The target was a thioredoxin family protein from Microbacteriaceae, possibly a single domain of it. Its site was an exposed strand flanked by loops.

Target sequence: MRVEIRHTADCPNWEQAGRMVRQALIATGHPDVEIGSREIRTPQDAENFPYAGSPTLVLDGVDIFPGAERIVDLACRLYATPNGLAGLPTLDQLTNAIAARRRVDRG

Starting binder, an 88-residue minibinder: QRRALRRAIRRAIAQQARRQFARLGRREFERLADIVEEALDYILRNLRPGKSVNITGLGTATYRDDGTVDITLRLSDGQTLTFRIRLQ

Folding the sequences together gives this model.
Amino acid sequence: MRVEIRHTADCPNWEQAGRMVRQALIATGHPDVEIGSREIRTPQDAENFPYAGSPTLVLDGVDIFPGAERIVDLACRLYATPNGLAGLPTLDQLTNAIAARRRVDRG
Amino acid sequence: QRRALRRAIRRAIAQQARRQFARLGRREFERLADIVEEALDYILRNLRPGKSVNITGLGTATYRDDGTVDITLRLSDGQTLTFRIRLQ
């Protein structure tokens, strides 16, 4: 089990995304899961490493927040939260999304 | 002001939905209008022309060099609305 943060240099929040992912993994009982990062520098990078805007959060090769269009632009990403659009999901959204993914994967 | 931007957003959504015969319920219309307003605010505060944003599960917005934003929204029925708003 591994989380990868895919990001661009010029879109904000990817370092904070890493801290938030650690908190969510602890909250879901996975404190030792590896978190890595990958900078998307070119449209070719976005084709090779599926990406939906910076930051994109991937758990075991699959976007934690599905339903975003895959893009090849070096775009930023917005998440719908209870408090409006934001550059990151909330900790609760991330925790719930990780927990839901693990329940499906059990099978 | 904020009221004028909201009105322009609402007009653009309604006009585009009419052009493609998309039916929007009142609740969905209000939600989409709020989303567009928030996305435009984010773009104005954080981005320069040439950048785009992907709004997870909802759509995209591209800030163009001519001062407009191209917006694509995904409706609950699977249709998409695409329209342009002038920020200038």
């Amino acid at each position: 089990m591994r989380v990868e943060i895919r990001h661009t240099a010029d879109c904000p929040n990817w370092e904070q995304a890493g801290r938030m992912v650690r908190q969510a993994l602890i909250a879901t009982g996975h404190p030792d899961v590896e978190i890595g990062s990958r900078e998307i520098r070119t449209p070719q990078d976005a084709e090779n490493f599926p990406y939906a805007g910076s930051p994109t959060l991937v758990l075991d090769g699959v976007d934690i927040f599905p339903g975003a269009e895959r893009i090849v632009d070096l775009a930023c990403r917005l998440y719908a939260t209870p408090n409006g659009l934001a550059g990151l999901p909330t900790l609760d959204q991330l925790t719930n999304a990780i927990a839901a993914r693990r329940r499906v994967d059990r099978g | 002001q904020r009221r004028a931007l909201r009105r322009a957003i609402r007009r653009a959504i309604a006009q585009q939905a009419r052009r493609q015969f998309a039916r929007l319920g009142r609740r969905e219309f209000e939600r989409l209008a709020d989303i567009v307003e928030e996305a435009l605010d984010y773009i104005l505060r954080n981005l320069r022309p040439g950048k785009s944003v992907n709004i997870t599960g909802l759509g995209t917005a591209t800030y163009r060099d001519d001062g407009t934003v191209d917006i694509t929204l995904r409706l609950s029925d699977g249709q998409t609305l695409t329209f342009r708003i002038r920020l200038q």

The binder's first strand paired with the target's backbone at Cys76 and Leu78, while its second helix lay against target Leu78 and Leu85. All structures and changes in binding were computed, and none was confirmed by measurement. Each candidate introduced binder mutations into the parent, the best design up to that point.

The predicted effect of E38K on affinity was detrimental. Binder Glu38, in the second helix, had both rested against target Leu85 and hydrogen-bonded to its backbone. Lysine kept only the packing, probably because its amine cannot accept a hydrogen bond.

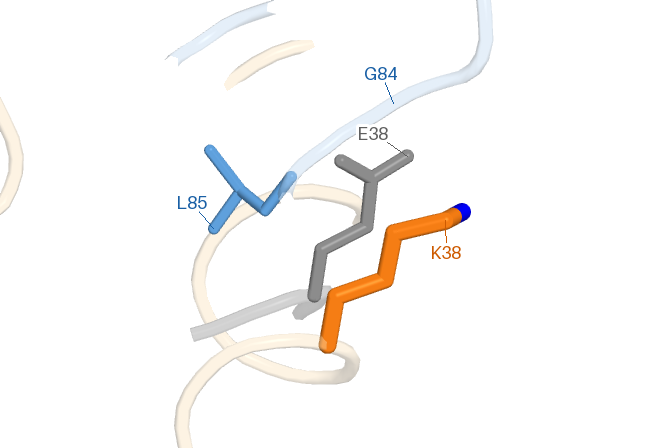
E38K beside target Gly84 and Leu85, with the old side chain gray, the new one orange and target residues blue. The close-ups each come from a single predicted structure, whose polar contacts are dashed; only those that persist from model to model count as bonds in the text.

In the model, I35V+E38I+N54D+I55H made binding much weaker. No reliable complex emerged. The set removed the Glu38 hydrogen bond, charged binder position 54 and put polar histidine where binder Ile55 had met target Leu78 and Leu85, so no single cause stood out.

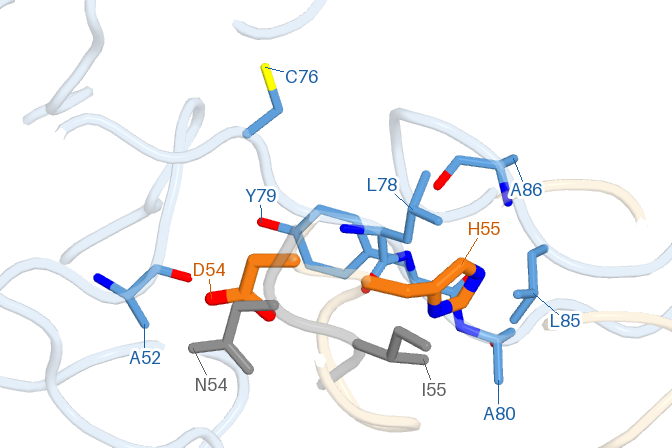
N54D and I55H laid onto the parent's pose, near target Ala52, Cys76, Leu78 and Leu85.

After K51V+N54E+R74K, the expected affinity was lower. On the binder's first strand, Val51 lost lysine's hydrogen bond to the target's Leu74 backbone. Glu54 preserved the strand pairing but lost asparagine's bonds to the backbone of target Ala52 and Glu69. Binder Lys74 retained the salt bridge to Glu69, suggesting that the damage lay in the first strand.

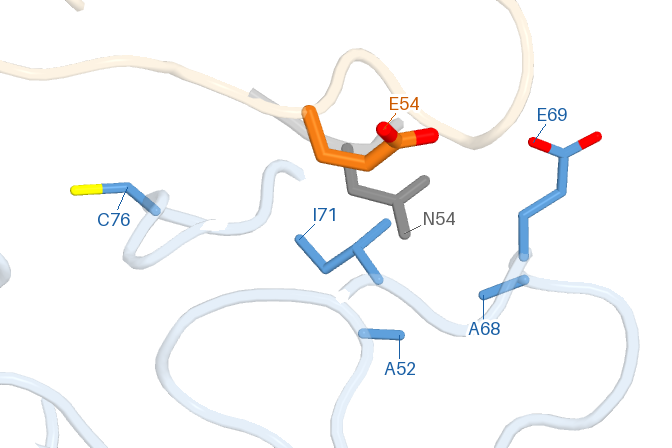
N54E among target Ala52, Glu69, Ile71 and Cys76.

The computed effect of Y42W on affinity was beneficial. From the binder's second helix, tyrosine had packed against target Leu78, whereas tryptophan also reached Pro12 and Cys76. The broader indole ring probably covered this nonpolar patch more fully. This candidate became the parent.

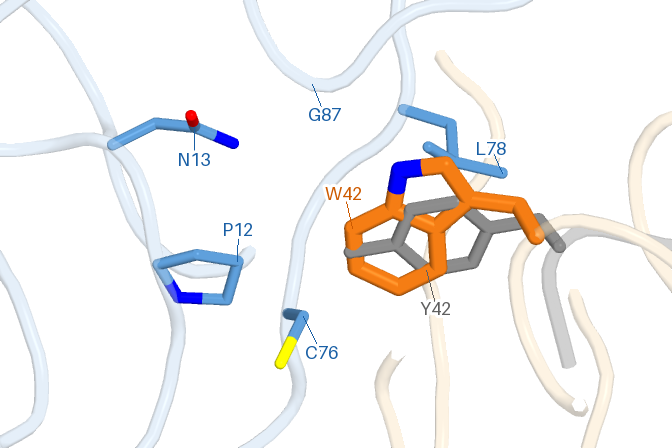
Y42W with target Pro12, Cys76 and Leu78.

N46M was predicted to make binding weaker. Binder Asn46, further along that helix, had only grazed target Pro12, and methionine found no lasting contact. Binder Trp42 also lost Pro12 and Lys51 lost its packing on target Asp10, which suggested an indirect disturbance.

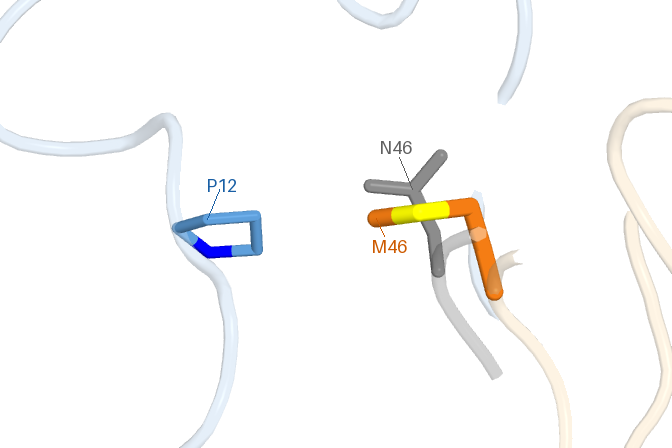
N46M near target Pro12.

After L40I+N54T+Y63W, the modelled affinity was higher. Binder Thr54 kept the strand pairing and leaned against target Arg77, although asparagine's side-chain hydrogen bonds disappeared. Threonine's branched side chain suits strands, but the credit could not be separated from Ile40 and Trp63, neither of which steadily touched the target. Binder Trp42 also gained target Gly87, and binder Leu47 gained Cys76. All three mutations were carried forward.

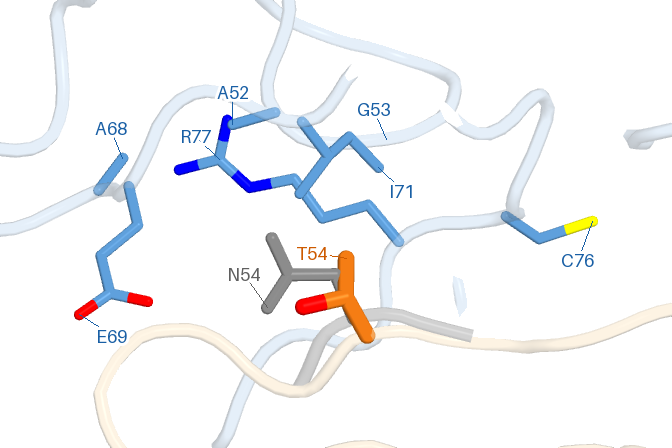
N54T among target Ala52, Ile71, Cys76 and Arg77.

No appreciable effect on affinity was expected from Q16A. Neither residue at this position in the binder's first helix engaged the target, and the parent was retained.

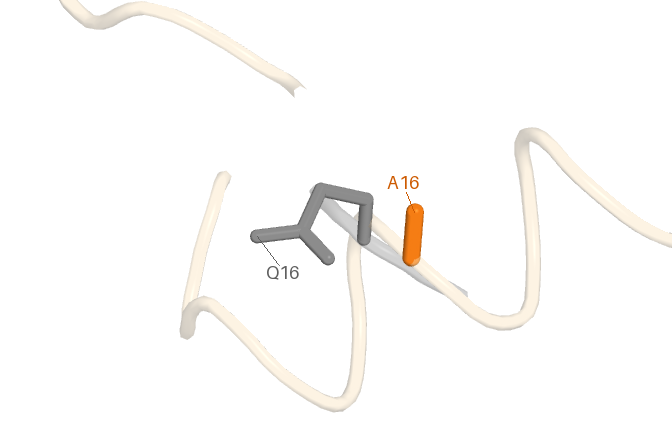
Q16A, with no target residue close enough to draw.

By prediction, E38I made binding much weaker. Like lysine before it, isoleucine still touched target Leu85 but lost the hydrogen bond to its backbone. Nonpolar contact apparently could not replace that bond.

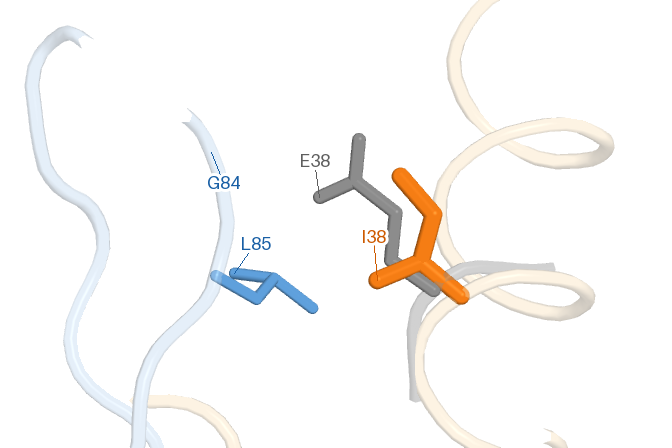
E38I beside target Gly84 and Leu85.

After E37R+W42Q+T54N+D65S, the computed affinity was far lower. The binder had no dependable pose. Its Glu37 and Asp65 had made no steady target contact, and Asn54 had been tolerated earlier, so losing the Trp42 ring was a plausible, though unisolated, cause.

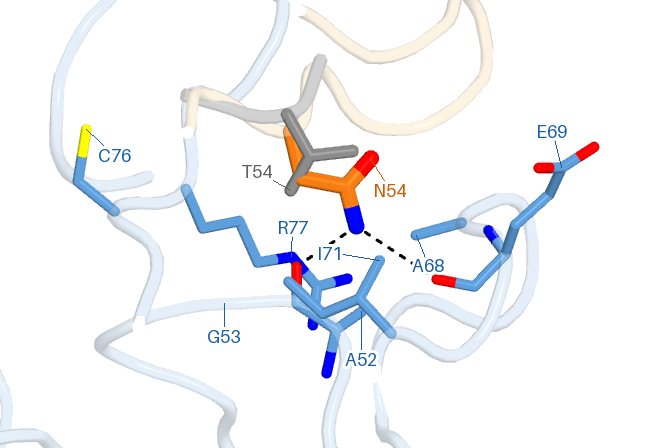
T54N among target Ala52, Glu69, Cys76 and Arg77.

R48H had essentially no predicted effect on affinity. The binder's loop lost a salt bridge to target Asp10, while its Lys51 regained the hydrogen bond to the target's Leu74 backbone. The bridge seemed dispensable, or its loss was offset. The parent stayed unchanged.

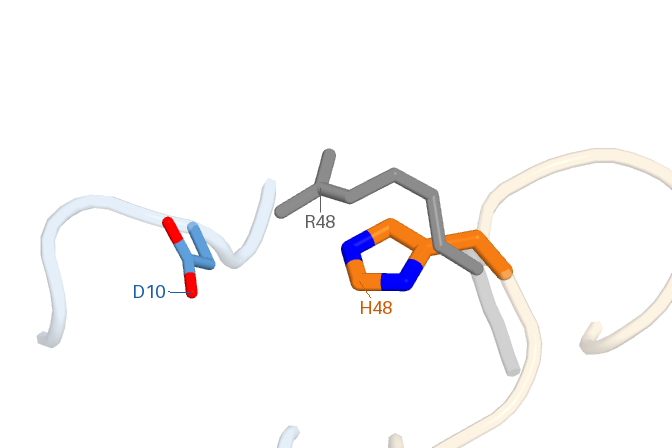
R48H near target Asp10.

According to the calculation, N46W+V53I+I55Q+T56V made binding much weaker. No convincing complex formed. Glutamine put a polar group where binder Ile55 had met the target's leucines, and valine lacked the hydroxyl with which binder Thr56 could bond to target Arg77. The added bulk at binder positions 46 and 53 might also have contributed.

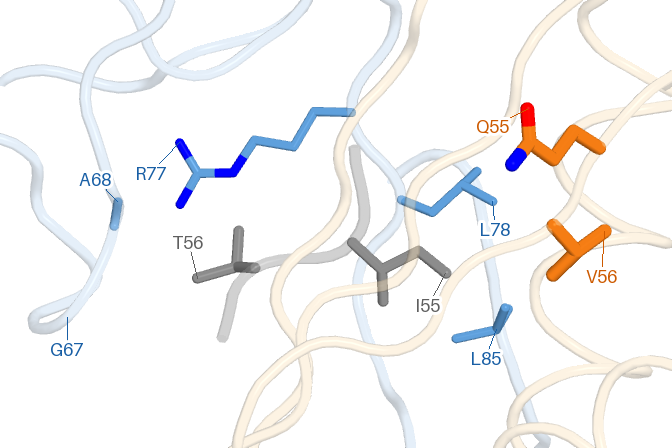
I55Q and T56V laid onto the parent's pose, near target Ala68, Arg77, Leu78 and Leu85.

After I35L+R48Q+I55N+T56S, the expected affinity was far lower. The binder's placement was again uncertain. Serine preserved a hydroxyl at binder position 56, and the Arg48 bridge had already appeared expendable, leaving the polar replacement of Ile55 as the leading suspect.

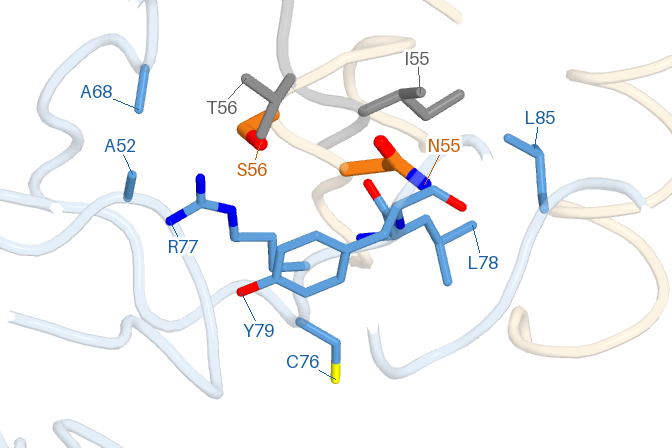
T56S and I55N laid onto the parent's pose, near target Ala68, Arg77, Leu78 and Leu85.

The modelled effect of I35E+E38R+R48P+T54A on affinity was strongly detrimental. With no trustworthy pose, the reasons remained conjectural. Binder Glu35 put a charge near nonpolar target Leu85, Arg38 could not accept a hydrogen bond, Pro48 constrained the loop, and Ala54 offered little surface for packing.

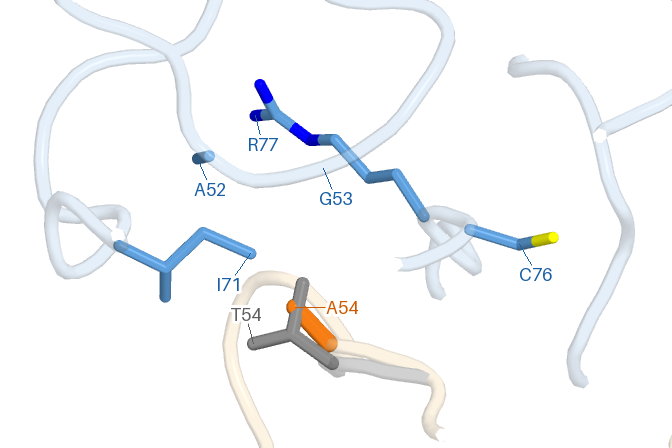
T54A among target Ala52, Ile71, Cys76 and Arg77.

On this prediction, Q1S+R10E+L58Y+Q79E made binding stronger. Only Tyr58, on the binder's second strand, reached the target, just brushing Ala80. Elsewhere, binder Ile35 settled against target Leu85, and binder Lys51 and Thr54 gained hydrogen bonds to the backbone of target Leu74 and Ala52, respectively. Some packing was lost, including binder Ile55 against target Leu78. The new side chains' own contacts did not explain the gain. All four mutations passed into the parent.

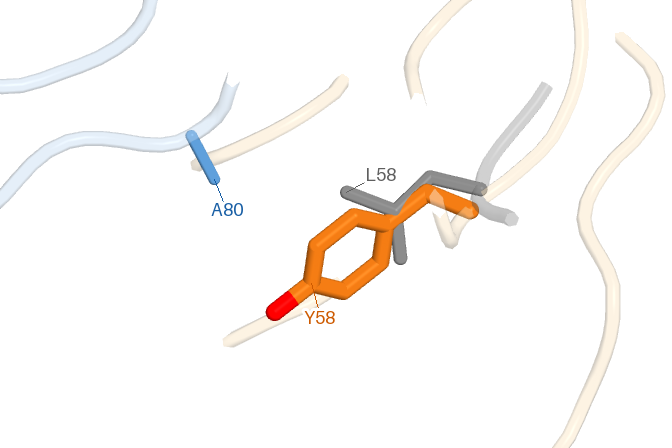
L58Y near target Ala80.

After E38P+I55L+Y58K, the predicted affinity was far lower. No well-defined complex remained. Proline removed the Glu38 hydrogen bond and probably strained the binder's helix, though the two accompanying mutations could not be cleared.

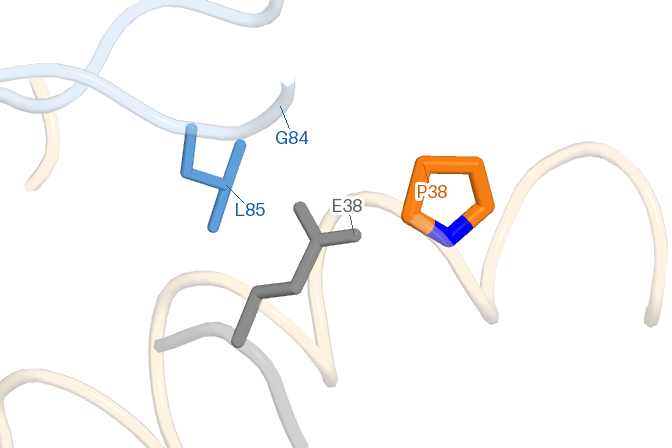
E38P laid onto the parent's pose, beside target Gly84 and Leu85.

The expected effect of A39M+T54S+R74D on affinity was strongly detrimental. Binder Arg74, on the third strand, had formed a salt bridge with target Glu69 and bonded to the Gly67 backbone. Aspartate instead set like charges together, probably causing repulsion. Binder Ser54 lost threonine's contacts with target Ala52 and Ile71, and binder Thr56 lost its bonds to target Leu78. Binder Met39, like alanine, only skimmed the target's leucines.

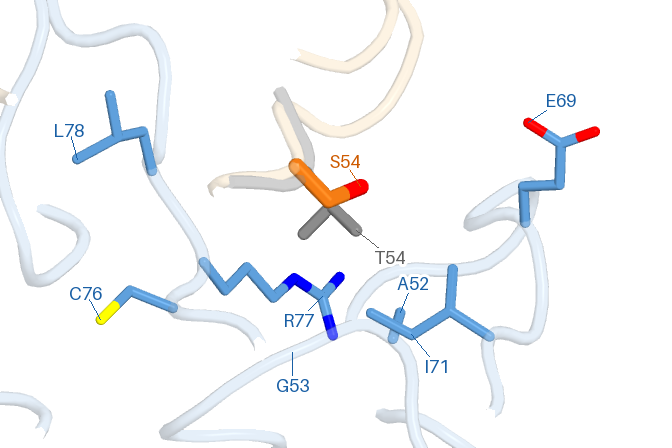
T54S among target Ala52, Ile71, Cys76 and Leu78.

In the model, E38Q+W42L+K51S+R74E made binding much weaker. Binder Gln38 kept the hydrogen bond to target Leu85, suggesting that a neutral acceptor could form it too. However, binder Leu42 touched the target's leucines without reaching Pro12 or Cys76, Ser51 lost target Asp10 and Leu74, and Glu74 lost target Gly67 and Glu69. These losses probably acted together.

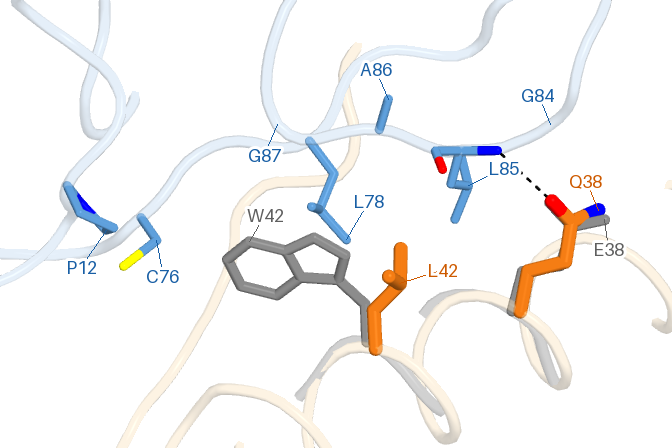
W42L and E38Q near target Pro12, Cys76, Leu78 and Leu85.

The best design combined Y42W, L40I+N54T+Y63W and Q1S+R10E+L58Y+Q79E. It had a confidently modelled interface and was predicted to bind far better than the starting binder.

Final sequence: SRRALRRAIERAIAQQARRQFARLGRREFERLADIVEEAIDWILRNLRPGKSVTITGYGTATWRDDGTVDITLRLSDGETLTFRIRLQ

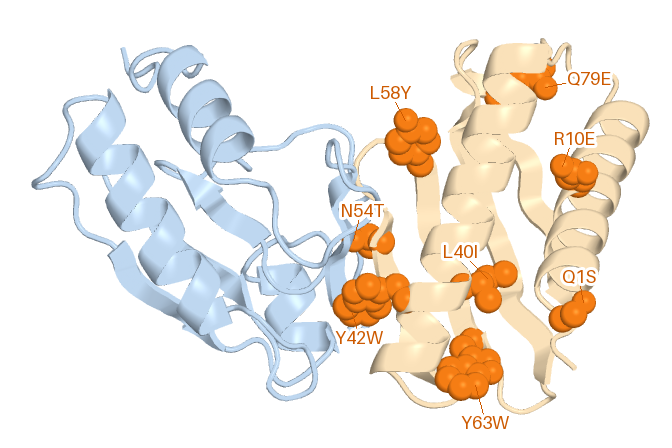
The final complex, with the target pale blue, the binder pale orange and side chains that differ from the start as orange spheres.

The predictions favored a binder whose residues 52 to 56 paired with the target's backbone at Cys76 and Leu78, with nonpolar Val53 and Ile55 covering target Cys76, Leu78 and Leu85. The clearest individual preferences were a broad aromatic ring at binder position 42, spanning target Pro12, Cys76 and Leu78, and a hydrogen-bond acceptor at 38 for the target's Leu85 backbone. Evidence from combined mutations also favored threonine at binder positions 54 and 56, lysine at 51 toward target Asp10 and Leu74, and a positive side chain at 74 facing target Glu69. On the same predictions, the binder changes to avoid were loss of the acceptor at 38, methionine at 46 and, less certainly, smaller residues at 42, polar residues at 55 and acidic residues at 54 or 74.